# Helices and loops against a PaREP1 family protein

A lone tryptophan sits at one edge of this site on a PaREP1 family protein from Caldivirga. The rest combines hydrophobic side chains on helices and strands with a cluster of charged ones. The binder is an 83-residue miniprotein. Every structure and outcome described here is computed, and none is measured.

Target: MRIHLDVNEIGEAKLIECKAELELAKIFLKSGLLRGAAVKVIQAWRAYLSYIASLNANLIRINGVRRVSESIEVDAGEFIIATMPIKLMMRVSEMLRSVDPELMELTALALLTYEYWCANSCSDSTGRVIDDELAKGIIAKLLSRIERKINSI

Starting binder: MSKKLSKKEAKKFFKTVSEIVDILSDNSTSTIKFFVKEMHKEGLKEIALEVIKVLAKKAADDDDGELNPIDPEELKEVYEKYT

Substitutions always refer to the binder. Each mutant is made from the working design, the best so far, and compared with it.

## 1. E19R, T31G, F34Y, E66D

Together, E19R, T31G, F34Y and E66D are predicted to be very harmful. No reliable complex emerges, so only the old contacts offer clues. Binder T31, in helix 2, hydrogen-bonds to target K14 and the A82 backbone, and glycine has no side chain to do so. That loss is a plausible cause, but it is not isolated.

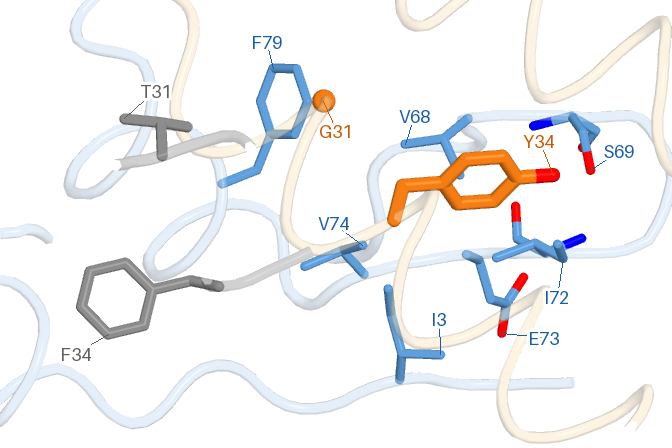
F34Y and T31G on the earlier pose near target I3, V68 and F79, with old side chains gray, new ones orange and target residues blue. In every panel, a dashed line is a polar contact in that particular model; the text goes by what most predictions agree on, which may be fewer bonds.

## 2. I20K, S28R, L67W, N68S

With I20K, S28R, L67W and N68S, predicted binding is far weaker, and the binder's position becomes uncertain. Its small loop residue S28 hydrogen-bonds to target K14 and E17, where arginine may not fit. Tryptophan also adds bulk where binder L67 rests against target V39 and W117.

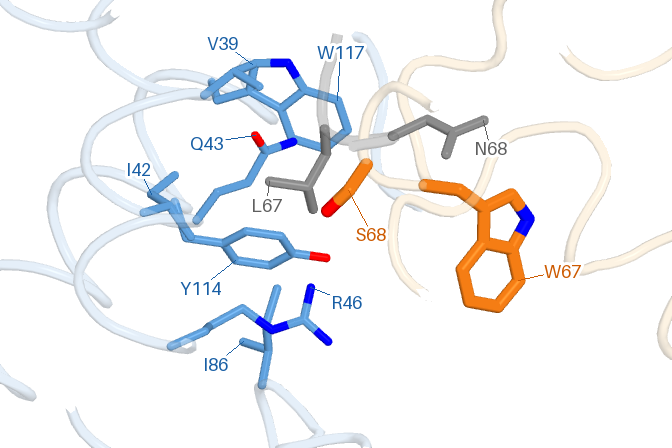
L67W and N68S on the earlier pose, with target V39, Q43 and W117.

## 3. E38M, E66I

The E38M, E66I mutant ranks far lower and has no dependable placement. Binder E38 lies against target I3 and H4, while binder E66 only grazes target V39 and W117. Both become hydrophobic, but these contacts do not explain so large a drop.

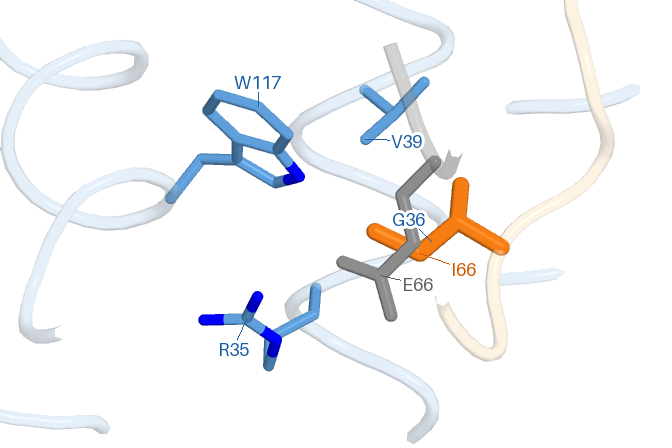
E66I on the earlier pose, beside target R35, V39 and W117.

## 4. F34N, L67D

Pairing F34N with L67D makes predicted binding much weaker, leaving no credible complex. Binder F34 covers target E9, I10 and A13 from helix 2. Both substitutions trade a hydrophobic contact for a small polar group, which is probably costly to bury.

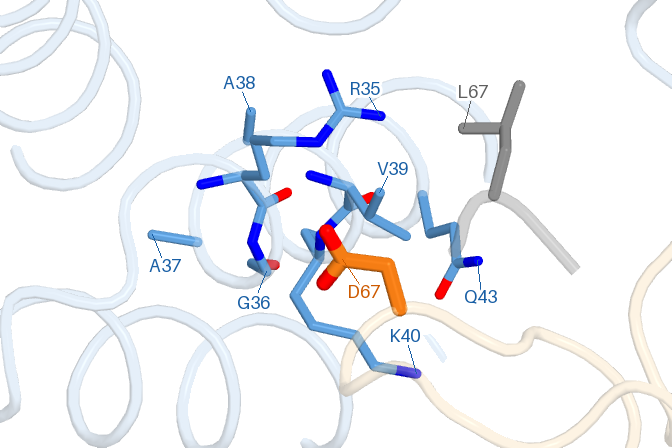
L67D on the earlier pose, near target V39, K40 and Q43.

## 5. F34A, E66R

F34A with E66R is predicted to be strongly harmful. The model cannot place this mutant with confidence. Alanine would leave a gap over target I10, and arginine brings positive charge toward a region containing target R35 and K40. Either could contribute.

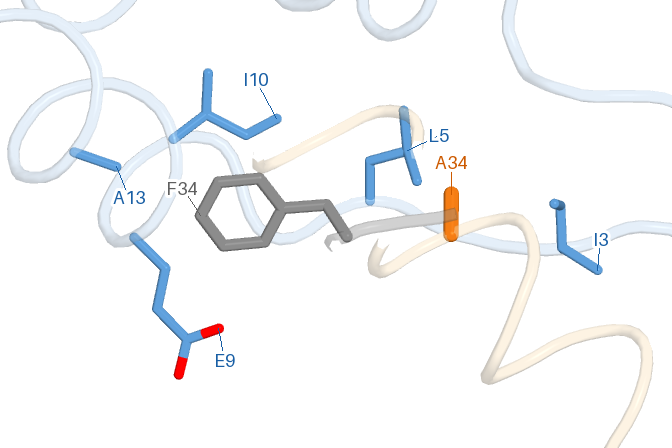
F34A on the earlier pose, facing target L5, I10 and A13.

## 6. M1N, I23A, E38R, E42A

Combining M1N, I23A, E38R and E42A gives a mutant that ranks far lower, with its docking unresolved. Binder I23 reaches from helix 1 to target V68 and F79, and binder E42 lies against target M1 and I3. Shortening both to alanine probably removes useful packing.

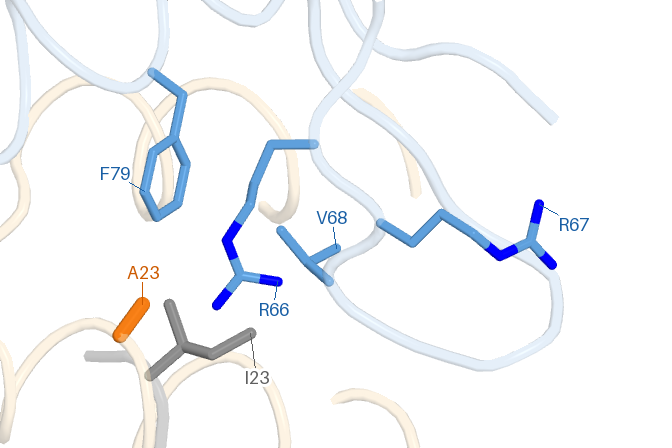
I23A on the earlier pose, opposite target V68 and F79.

## 7. E38F, E66A

For E38F plus E66A, predicted binding is much weaker, and no trustworthy arrangement appears. A rigid ring may suit the space beside target I3 and H4 poorly. However, every mutant so far that alters binder E66 also ranks far lower, so the two effects cannot be separated.

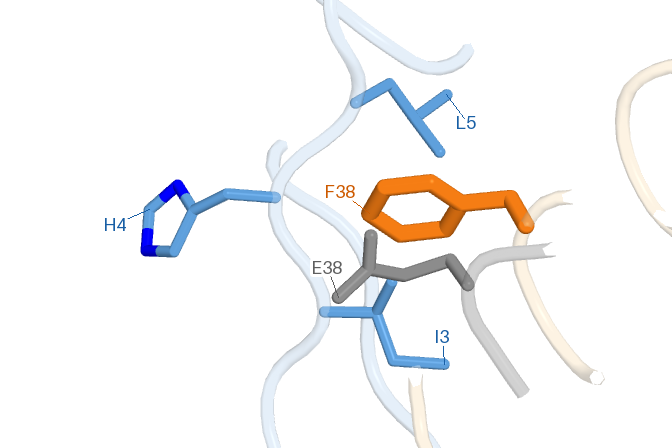
E38F beside target I3, H4 and L5.

## 8. L67Y, P69Q

L67Y and P69Q are predicted to be harmless, with essentially no change in rank, and are not kept. Binder Y67 gives up leucine's contact with target V39 and W117, while Q69 settles against target Q43, which proline only brushes. Either the effects cancel or the tryptophan contact matters little.

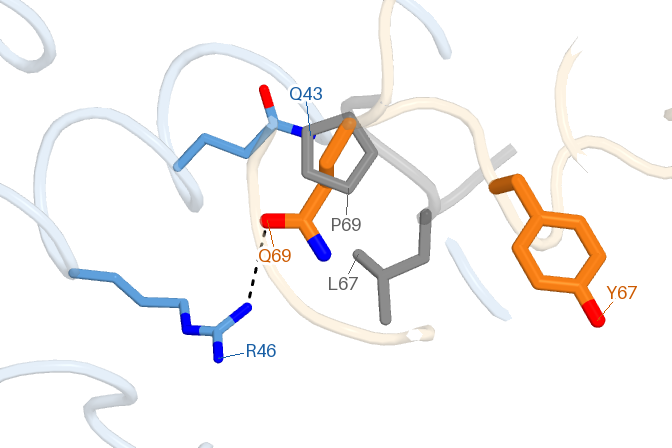
L67Y and P69Q with target Q43 and R46, the old binder overlaid on the new pose.

## 9. E19Y, T31S

The mutant carrying E19Y and T31S ranks far lower and lacks a convincing complex. Serine keeps threonine's hydroxyl but drops its methyl, possibly loosening the fit against target A82 and T83. Tyrosine may also be too bulky where binder E19 meets target S69.

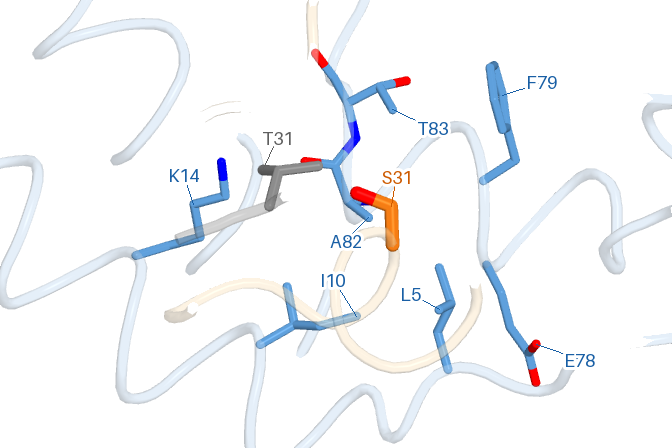
T31S on the earlier pose, among target K14, A82 and T83.

## 10. S28K, E38V

S28K together with E38V is predicted to be very harmful, and the interface cannot be reliably modelled. Like arginine earlier, lysine puts a long cation beside target K14, perhaps outweighing any attraction to target E17. Valine, meanwhile, is a poor helix former and offers no polar tip near target H4.

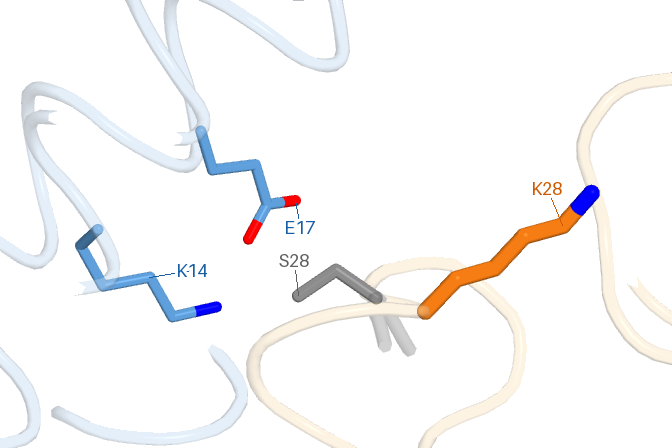
S28K next to target K14 and E17.

## 11. N27Q, P69R

With N27Q and P69R, predicted binding is stronger, and this becomes the working design. The longer binder Q27 still touches target T83 and adds a hydrogen bond to its backbone. Binder R69 forms a salt bridge with target E17 and a hydrogen bond with target Q43, despite the like charges of target K14 and R46 nearby. Binder D26 also gains a salt bridge with target R46. The two loop substitutions share the credit.

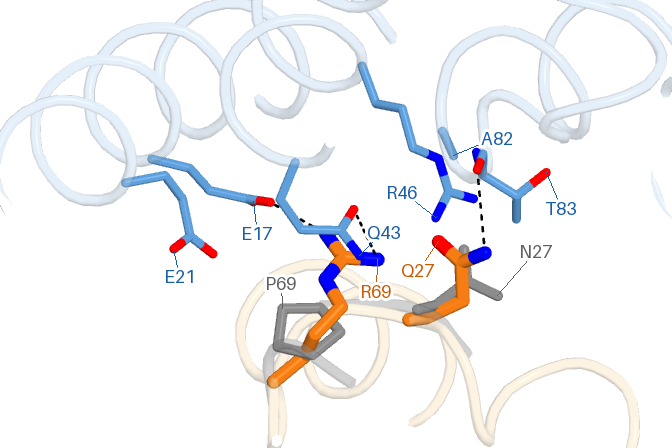
P69R and N27Q with target E17, Q43, R46 and T83.

## 12. T16Y, I23Q, E66W, R69D

Adding T16Y, I23Q, E66W and R69D sends the mutant far lower in rank, with no clear binding position. Aspartate would turn the salt bridge with target E17 into repulsion, and glutamine puts a polar group against target V68 and F79. The two new aromatic rings further cloud the cause.

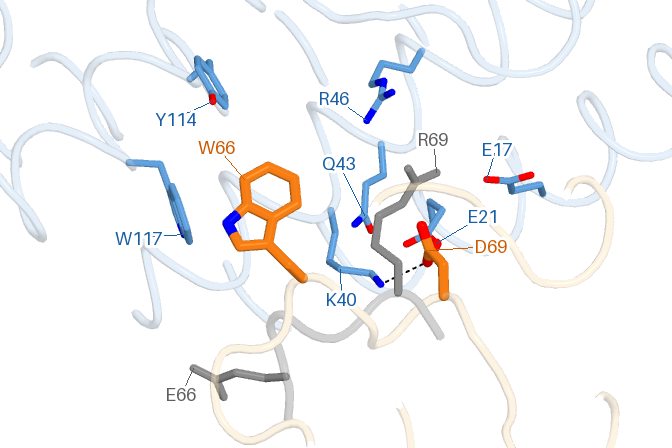
R69D and E66W near target E17, Q43, R46 and W117.

## 13. E19Q, E38Q

E19Q and E38Q are predicted to be helpful, and both join the working design. Binder Q19 stays against target S69 and hydrogen-bonds to the E70 backbone. Binder Q38 shifts from target I3 and H4 to L5, hydrogen-bonding with target E9 and the D6 backbone. Glutamine keeps glutamate's length but is neutral and can donate hydrogen bonds, which probably suits these acidic surroundings. The salt bridge from binder D26 disappears.

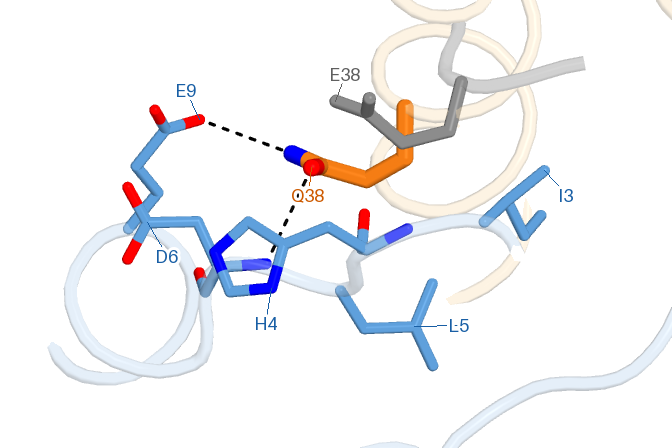
E38Q alongside target L5, D6 and E9.

## 14. T16E, L44S

T16E with L44S leaves predicted binding about the same, so the working design stands. Where threonine simply touches target S69, binder E16 hydrogen-bonds to target S69 and S71. Binder S44, however, loses leucine's contact with target I72 and hardly reaches target M1. A polar gain may offset a hydrophobic loss.

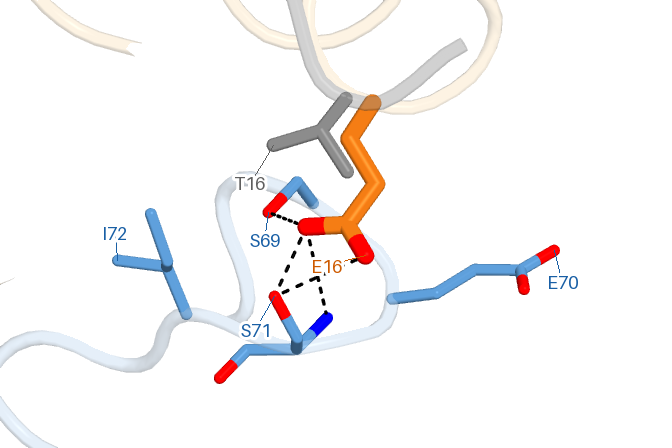
T16E beside target S69, E70 and S71.

## 15. I20V, F35Y, E42G, L44M

The I20V, F35Y, E42G, L44M mutant ranks far lower. Binder V20 and M44 keep their predecessors' partners. Binder F35 nestles among target L5, F79, A82 and T83, but tyrosine retains only T83, suggesting that its hydroxyl fits this largely nonpolar pocket badly. Glycine at 42 also loses target I3 and may destabilize helix 2.

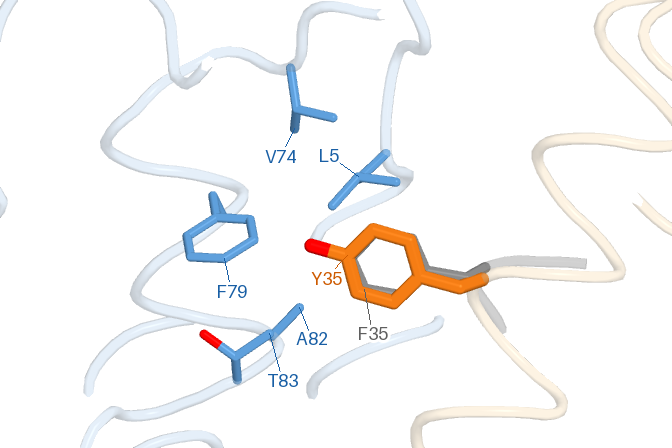
F35Y among target L5, F79, A82 and T83.

## 16. V17A, F34I, M39L, E42D

V17A, F34I, M39L and E42D make predicted binding stronger, and all are carried forward. Binder I34 keeps phenylalanine's contacts with target L5 and I10 but leaves D6 and A82. Binder D42 adds target M1 to its contact with I3, while binder A17 and L39 have little or no contact.

Binder T31 regains its hydrogen bond to the target A82 backbone and binder Q38 returns to target I3 and H4, although binder Q27 loses its backbone bond. The smaller I34 may let helix 2 seat better, but no mutant tests it alone.

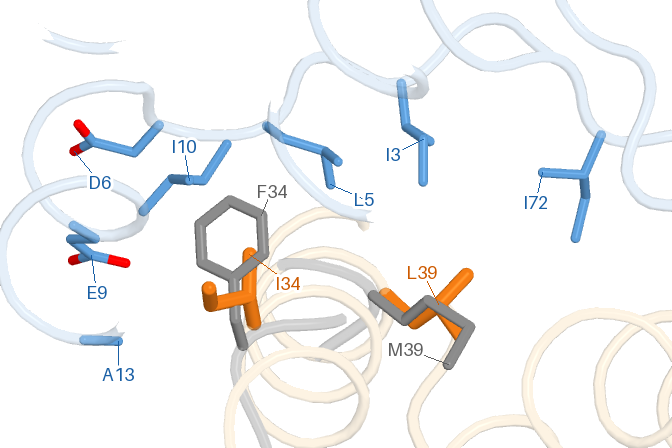
F34I and M39L with target I3, L5, I10 and I72.

## What this target wants

The best design is mutant 16, which carries V17A, E19Q, N27Q, F34I, E38Q, M39L, E42D and P69R. It ranks far higher than the start, and its interface is predicted with confidence.

Final binder: MSKKLSKKEAKKFFKTASQIVDILSDQSTSTIKIFVKQLHKDGLKEIALEVIKVLAKKAADDDDGELNRIDPEELKEVYEKYT

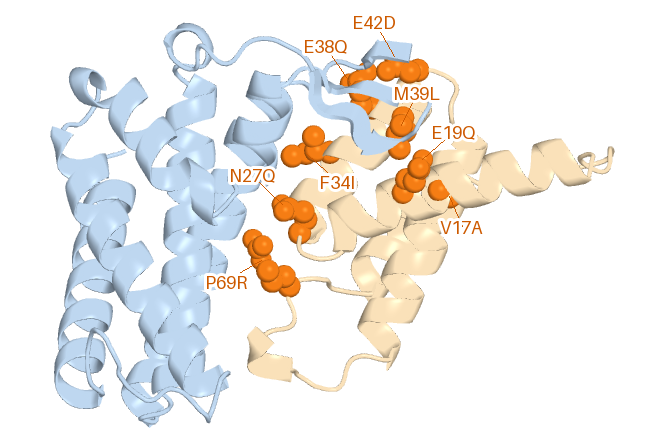
The whole final complex, with the target pale blue, the binder pale orange and side chains that differ from the start as orange spheres.

The predictions favor a hydrophobic center, with binder I23 on target V68 and F79, binder I34 on target L5 and I10, and binder F35 on target L5, F79 and T83. Beside it they favor small hydroxyl side chains, binder S28, S30 and T31, for hydrogen bonds to target K14, E17 and the A82 backbone.

Around the rim, they favor neutral glutamines at binder positions 19, 27 and 38, and an arginine at 69 that reaches target E17. The leucines at binder 44 and 67 appear more negotiable.

The predictions argue against long cations at binder 28, shrinking 31, alanine or polar groups at 23 and 34, tyrosine at 35, and hydrophobic replacements at 38. Binder E66 also seems best left alone, though its contacts do not show why. Every mutant combines substitutions, so these preferences for single positions remain inferences.